# Reshaping a minibinder against a CopG family transcriptional regulator

A phenylalanine stands out on one helix of our target, a CopG family transcriptional regulator, offering a binder both an aromatic ring to lean on and a backbone to hydrogen-bond with. Beyond it lie a lysine and a glutamate, then a hydrophobic stretch of isoleucines, leucine and valine.

Target sequence: MTTQKYDNSRSFKLSNQNIANIVEIQNKKGFKSDSEVIRFCLDFVKALIDKDLETQTIAKILEDVNSGSKR

Starting minibinder, 93 residues: SEEEERKEKAKRAIKLLIKTLKDVKEMVEEYANSNDNSKEDYILLAAIRYAILAVLYPQIKKMLGDVLDEEDLKEADELLEELAKALAKAFGQ

Structure prediction before any mutation:
Amino acid sequence: MTTQKYDNSRSFKLSNQNIANIVEIQNKKGFKSDSEVIRFCLDFVKALIDKDLETQTIAKILEDVNSGSKR
Amino acid sequence: SEEEERKEKAKRAIKLLIKTLKDVKEMVEEYANSNDNSKEDYILLAAIRYAILAVLYPQIKKMLGDVLDEEDLKEADELLEELAKALAKAFGQ
Repeated sequence: MTTQKYDNSRSFKLSNQNIANIVEIQNKKGFKSDSEVIRFCLDFVKALIDKDLETQTIAKILEDVNSGSKR
Repeated sequence: SEEEERKEKAKRAIKLLIKTLKDVKEMVEEYANSNDNSKEDYILLAAIRYAILAVLYPQIKKMLGDVLDEEDLKEADELLEELAKALAKAFGQ
């Protein structure tokens, strides 16, 4: 059985700035293709979003404790 | 009871902090040993996550320390120290 890697394709229109950013990221990070750049950006932004959720949950617990203590 | 609710909130907060510290440690371990082009980016993200947790933990102790398990406090202390060392090593590569 062959290992599947990247079997999904989609087309998007990108601005000139988006293209410039892809080229710069590719050159600075050493990615072999613009597809690798897109995959990195998507995975990294997802990781950033996940980080926000966990810290927000802890902060909400602390706010609840603080609000209850005011009474 | 209000005291039981406060203890439950404290346990939830410290357990989530501990889980998150473990997740950050796994990220450091995964990328410190990789040749991935994104290695430095994920190590930096782990450092940012660590810094936020290092700010939140003293607040948890200040607000809820009287109702926190000593075992959880010890585990969080150890994870924070261990992770600081792991990040220092990863940046020294």

That phenylalanine is target F44. The binder's second helix runs from there to target V65, while its first helix joins in from target E54 onward. All structures and binding outcomes here are computed predictions, with no measurements behind them. We compare each mutant with the reference, the best design so far.

## A13P+L17T+L56F

What's the effect of A13P+L17T+L56F on binding to the target?

Prediction: Strongly negative. In the reference, binder A13 touches target I61, while binder L56 rests on target I58 and binder L17 grazes it. The mutant has no reliable placement on the target. Proline inside the first helix is a natural suspect, since it interrupts backbone hydrogen bonding, but we cannot separate the three changes.

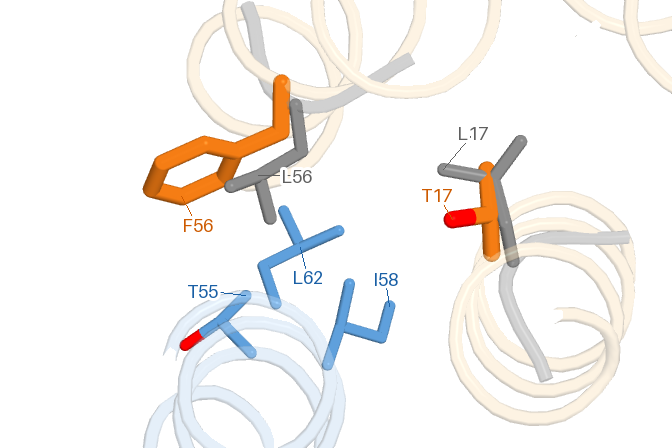
L56F and L17T overlaid on the reference pose, with old side chains in gray, new ones in orange and target T55, I58 and L62 in blue. Dashes in these pictures mark polar contacts in a single prediction; only those that persist from model to model count as bonds in the text.

## K9G

Good or bad for binding: K9G?

Prediction: Very bad. Binder K9, in the first helix, lies against target V65, and with glycine no dependable complex emerges. Glycine removes the side chain and tends to loosen helices, and either effect could matter.

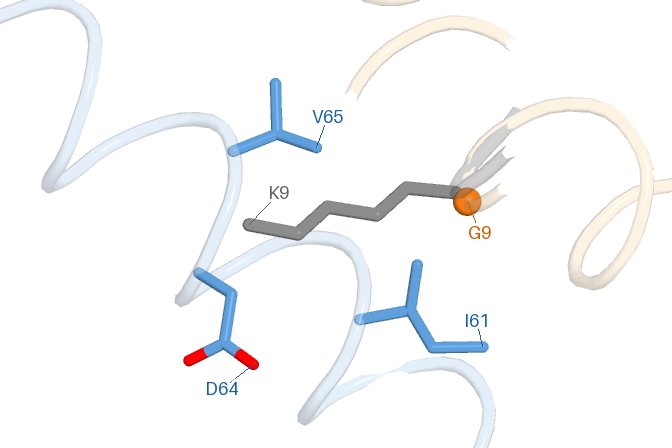
K9G overlaid on the reference pose, near target I61, D64 and V65.

## Y42V

If Y42V goes into the binder, is the complex more or less stable?

Prediction: Much less stable. From the second helix, binder Y42 presses against target F44 and hydrogen-bonds to its backbone. Valine has neither the reach nor the hydroxyl, which may be why this mutant finds no convincing fit.

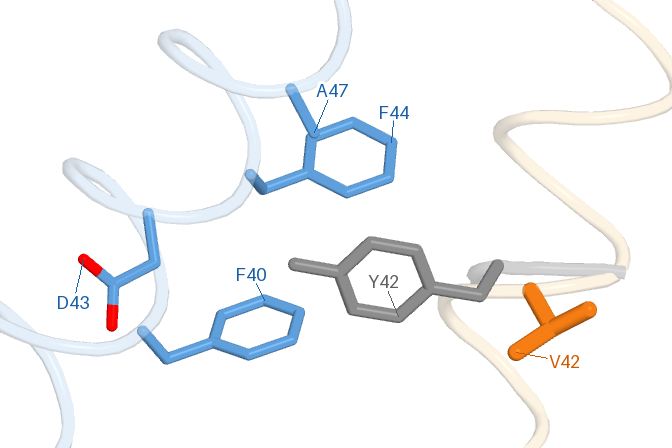
Y42V beside target F40, D43, F44 and A47.

## L16F

How does L16F affect binding?

Prediction: Very negatively. Binder L16, in the first helix, nestles against target T57 and I58. With phenylalanine the binder's position becomes uncertain, suggesting that a broad, rigid ring does not fit where leucine does.

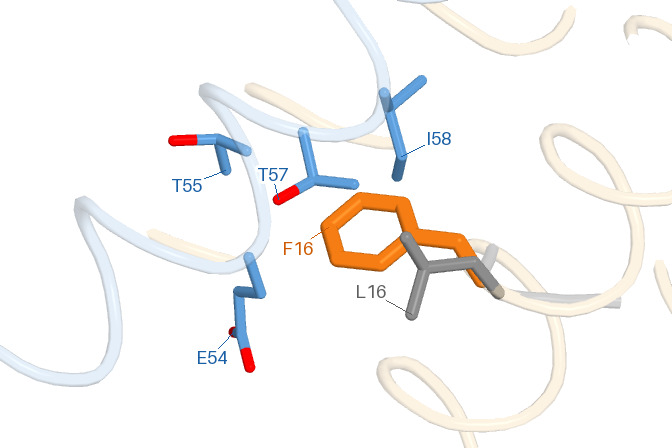
L16F overlaid on the reference pose, near target E54, T55, T57 and I58.

## Y42K+L45F+I60V

Is Y42K+L45F+I60V good or bad for binding?

Prediction: Very bad. Along the reference's second helix, Y42 meets target F44, L45 covers target F44 and A47, and I60 touches target L62. The mutant cannot be placed with confidence. Losing the tyrosine may be enough, as with Y42V, though the other changes could contribute.

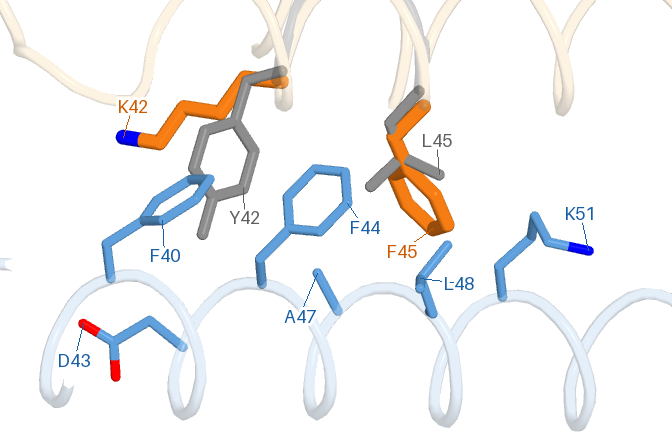
L45F and Y42K overlaid on the reference pose, near target F40, F44, A47 and L48.

## L53M

Would L53M make the complex more or less stable?

Prediction: Far less stable. Binder L53, in the second helix, only brushes target I58, yet the methionine mutant has no well-defined binding arrangement. So faint a contact does not explain so large a loss.

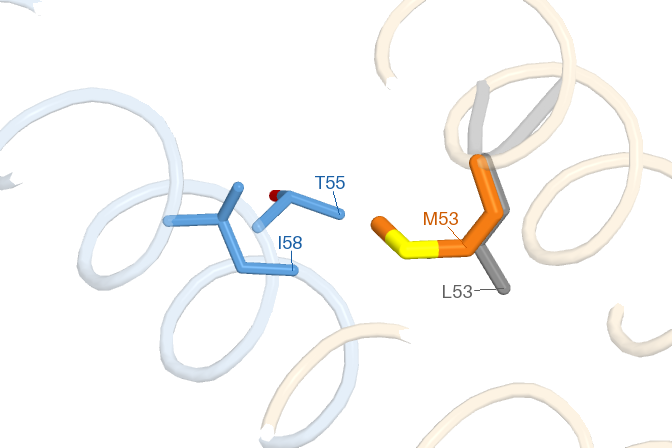
L53M overlaid on the reference pose, near target T55 and I58.

## S38D

What effect does S38D have on binding?

Prediction: A strongly negative one. Binder S38, at the start of the second helix, sits against target F40, and the mutant yields no trustworthy complex. A carboxylate is probably costly to pull out of water and set against an aromatic ring.

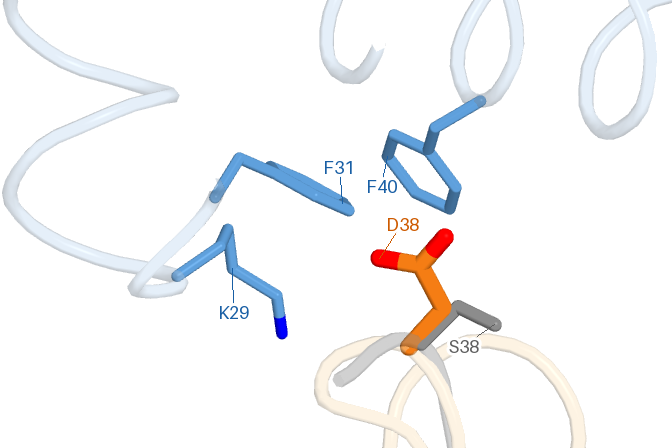
S38D overlaid on the reference pose, near target K29, F31 and F40.

## L56Q

Good or bad for binding: L56Q?

Prediction: Good. Binder L56, in the second helix, rests on target I58. Glutamine keeps that contact and adds a hydrogen bond to the backbone of target T55, a plausible source of the gain, since leucine's side chain cannot form one. Elsewhere, binder N37 comes against target K29. We carry L56Q forward in the new reference.

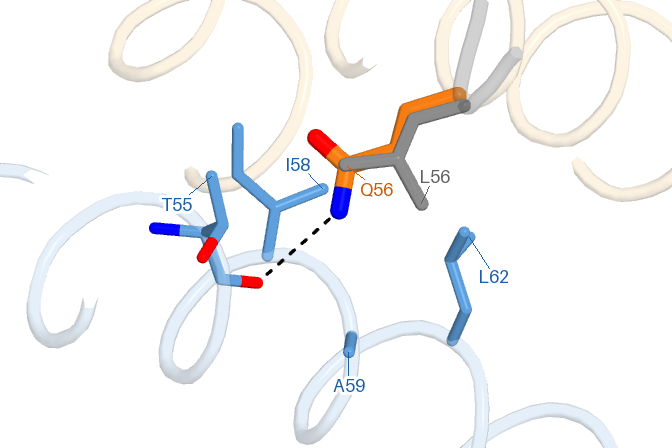
L56Q beside target T55, I58, A59 and L62.

## N37D

With N37D in the binder, is the complex more or less stable?

Prediction: Much less stable. In the reference, loop residue N37 touches target K29 and F31 and hydrogen-bonds to the K29 backbone. The mutant has no reliable pose. Aspartate is similar in size, so its charge or the loss of the amide's hydrogen-bond donor is the likelier cause.

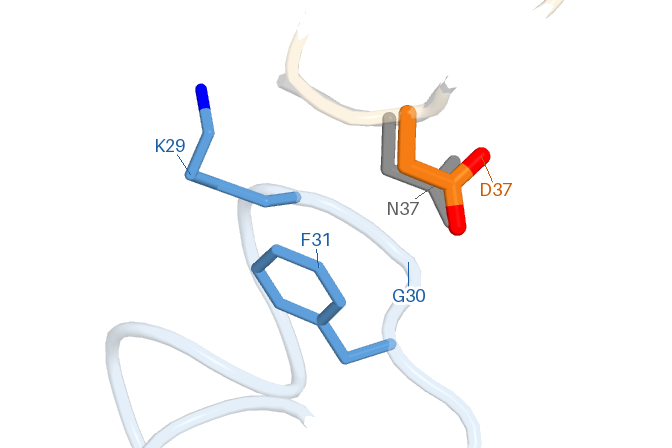
N37D overlaid on the reference pose, near target K29, G30 and F31.

## N37P+S38A+K62R

What's the effect of N37P+S38A+K62R on binding?

Prediction: Positive. Binder P37 gives up the asparagine's hydrogen bond and lies against target G30 and F31, so that bond is evidently dispensable here. Binder A38 touches target F40 as serine does, and binder position 62 has no lasting target contact with either side chain. Proline may stiffen the loop and alanine may suit the ring better, but no change can claim the credit alone. All three join the reference.

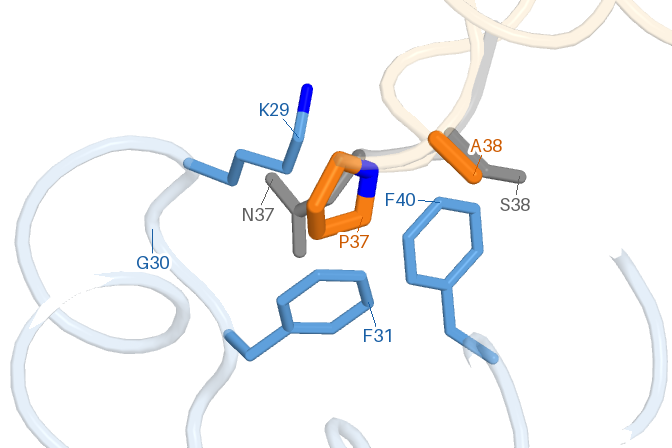
N37P and S38A beside target K29, G30, F31 and F40.

## K9A

Is K9A good or bad for binding?

Prediction: Bad. Where binder K9 leans on target V65, alanine only skims target I61 and V65. Elsewhere, binder Q56 gains contact with target T55 and binder Q59 loses target L62. Since alanine favors helices, the result suggests that lysine's reach matters in itself.

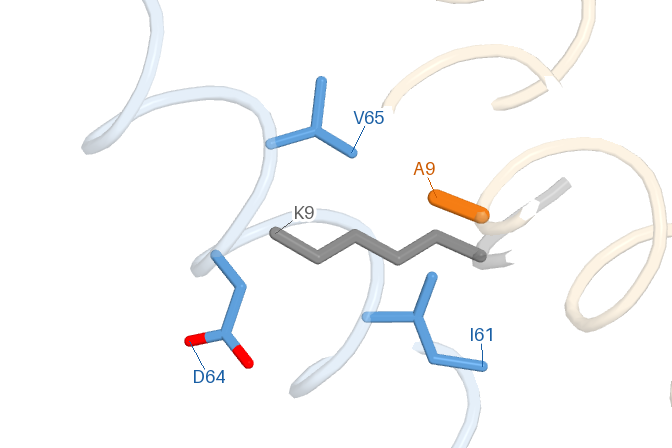
K9A beside target I61, D64 and V65.

## K9R+L17F+Y42L

Does K9R+L17F+Y42L leave the complex more or less stable?

Prediction: Far less stable. In the reference, binder K9 meets target V65, binder L17 grazes target I58, and binder Y42 spans target F40 and F44, bonding to the latter's backbone. No credible arrangement emerges for the mutant. Leucine cannot supply that hydrogen bond, but any of the changes could be responsible.

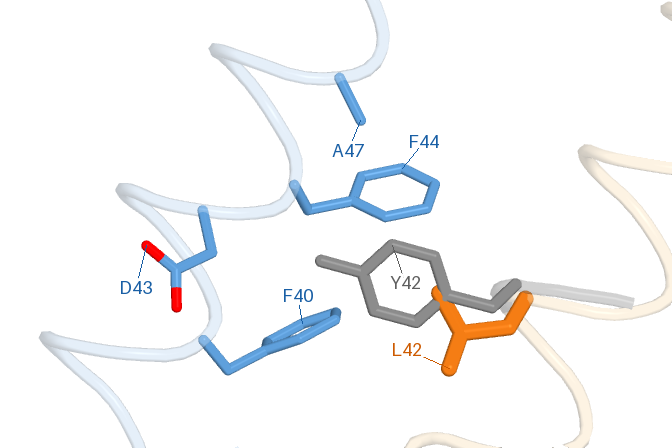
Y42L overlaid on the reference pose, near target F40, D43, F44 and A47.

## R49K

How does R49K affect binding?

Prediction: Negatively. Binder R49, in the second helix, lies along target K51 and forms a salt bridge with target E54, and lysine does the same. Binder L16 gains contact with target E54, and binder L53 and Q56 with target T55, while binder Q59 loses target L62. These contacts give no clear reason for the decline.

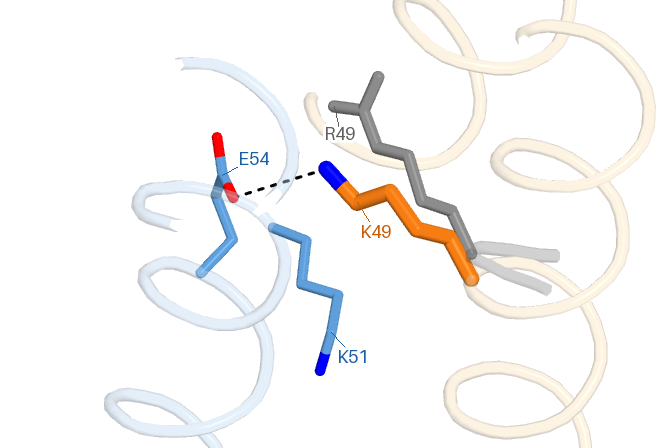
R49K beside target K51 and E54.

## K9R

Good or bad for binding: K9R on its own?

Prediction: Very bad. Arginine keeps the binder lysine's contact with target V65 and also reaches target I61, so the contacts leave the loss unexplained. Together with glycine and alanine, it suggests that this position prefers lysine's long, slender shape, and that positive charge is not enough.

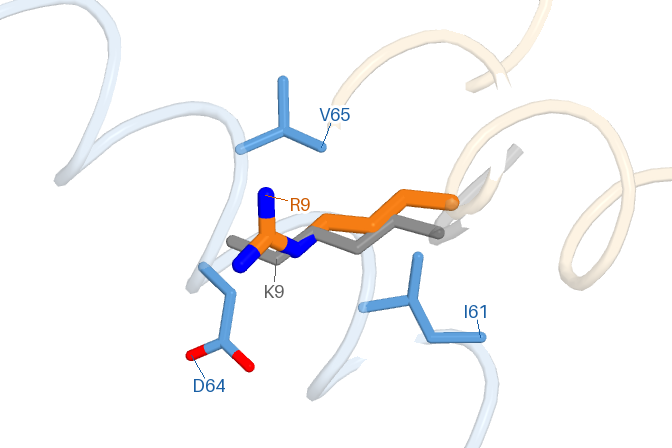
K9R beside target I61, D64 and V65.

## I60V

If I60V goes in alone, is the complex more or less stable?

Prediction: About equally stable. Both side chains reach target L62 from the binder's second helix, so isoleucine's extra carbon seems unimportant. This points toward Y42K, L45F or both as the trouble in Y42K+L45F+I60V. The reference keeps I60.

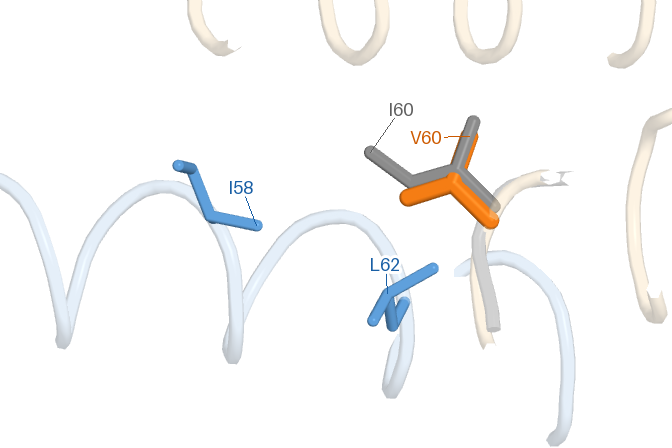
I60V beside target I58 and L62.

## R49M

What's the effect of R49M on binding?

Prediction: Positive. Methionine stays against target K51 but gives up arginine's salt bridge with target E54. Binder K19 now pairs with that glutamate, though it also nears the like-charged target K51, and binder L17 settles onto target I58. Binder T20, L45 and Q59 lose their packing against target E54, K51 and L62, respectively.

Arginine and lysine both put a positive charge beside target K51, whereas methionine may cover its hydrocarbon stem without repulsion. R49M enters the reference.

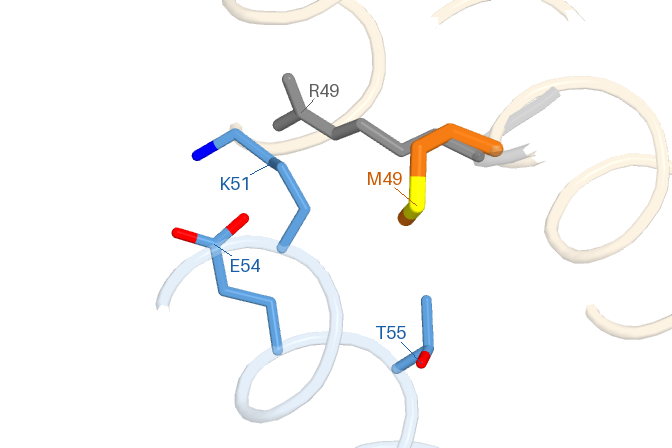
R49M beside target K51, E54 and T55.

## M63L

Is M63L good or bad for binding?

Prediction: Neither good nor bad. Binder M63, late in the second helix, touches target L62, V65 and N66, while leucine retains only L62. The outer contacts appear to add little. The reference keeps M63.

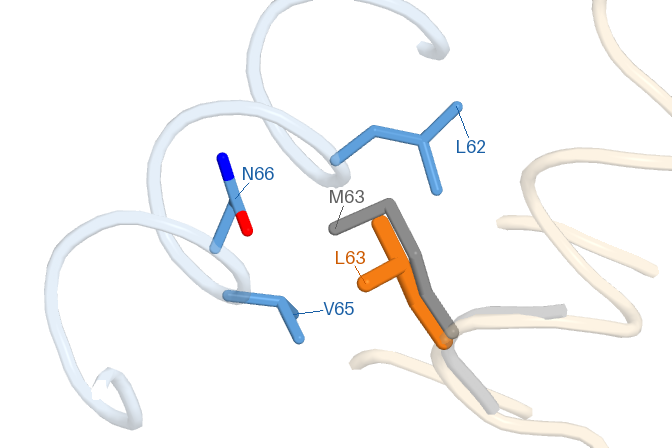
M63L beside target L62, V65 and N66.

## V24N+I52K+M63L

Would V24N+I52K+M63L make the complex more or less stable?

Prediction: About equally stable. Binder V24, in the first helix, hardly reaches target K51, whereas asparagine hydrogen-bonds to it. Binder K52 keeps isoleucine's contact with target T55 and adds a salt bridge to target D52, and binder L63 again holds only target L62.

Around target K51, binder M27 and L45 gain contact, binder K19's like charge is no longer close, and binder D23 loses its salt bridge. Binder M49 also reaches target T55. Gains and losses may cancel, or the new polar bonds may just repay the cost of shedding water. None of these changes is kept.

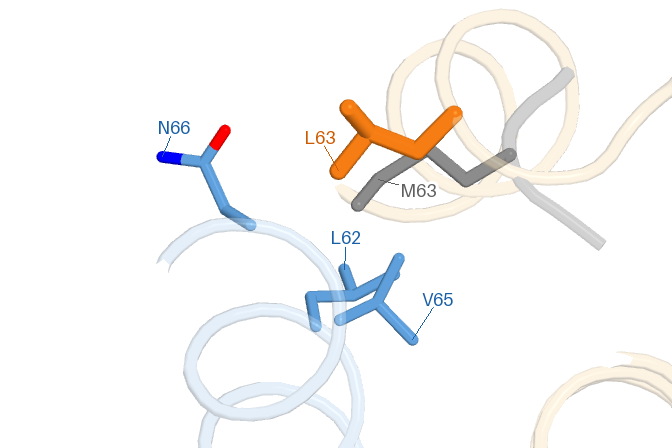
M63L in the combined mutant, beside target L62, V65 and N66.

## A38Y

What effect does A38Y have on binding?

Prediction: A strongly negative one. Tyrosine keeps alanine's contact with target F40 and reaches target F31, but binder P37 loses its hold on that same F31. Farther off, binder T20, Y42 and L53 gain contact with target E54, A47 and T55, respectively, while binder K19 and D23 lose their charge interactions with target K51. The large ring plausibly displaces the loop and shifts the interface.

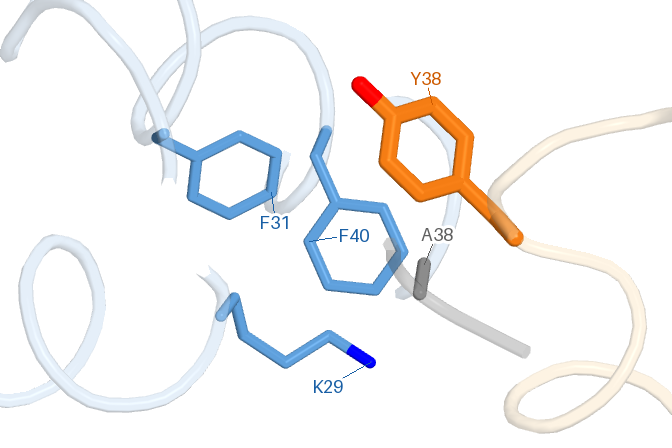
A38Y beside target K29, F31 and F40.

## What does this target want from a binder?

The best design carries N37P+S38A+R49M+L56Q+K62R and is predicted to bind far better than the starting one, with a confidently modelled interface.

Final sequence: SEEEERKEKAKRAIKLLIKTLKDVKEMVEEYANSNDPAKEDYILLAAIMYAILAVQYPQIKRMLGDVLDEEDLKEADELLEELAKALAKAFGQ

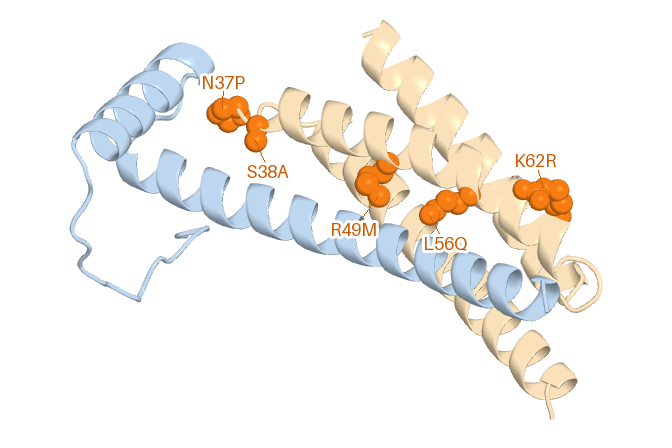
The whole final complex, with the target in pale blue, the binder in pale orange and side chains that differ from the start as orange spheres.

At the aromatic end, the predictions favor binder Y42 against target F40 and F44, hydrogen-bonded to the F44 backbone. It is flanked by binder L45 and by binder D41, which pairs with target K29. Binder P37 and a small, uncharged A38, introduced together, fit against target F31 and F40.

In the middle, they favor neutral methionine at binder position 49 beside target K51, and glutamine at binder position 56 to reach the backbone of target T55. Along the hydrophobic stretch, they favor keeping binder L16 and L53 near target I58, and binder K9 over target I61 and V65. Binder positions 60 and 63 are more forgiving, accepting valine and leucine, respectively, against target L62.

In the binder, the predictions argue against aspartate at 37 or 38, aromatic bulk at 16 or 38, positive charge at 49, and replacing K9 or Y42. Even conservative changes can be costly here, and added contacts do not by themselves mean better predicted binding.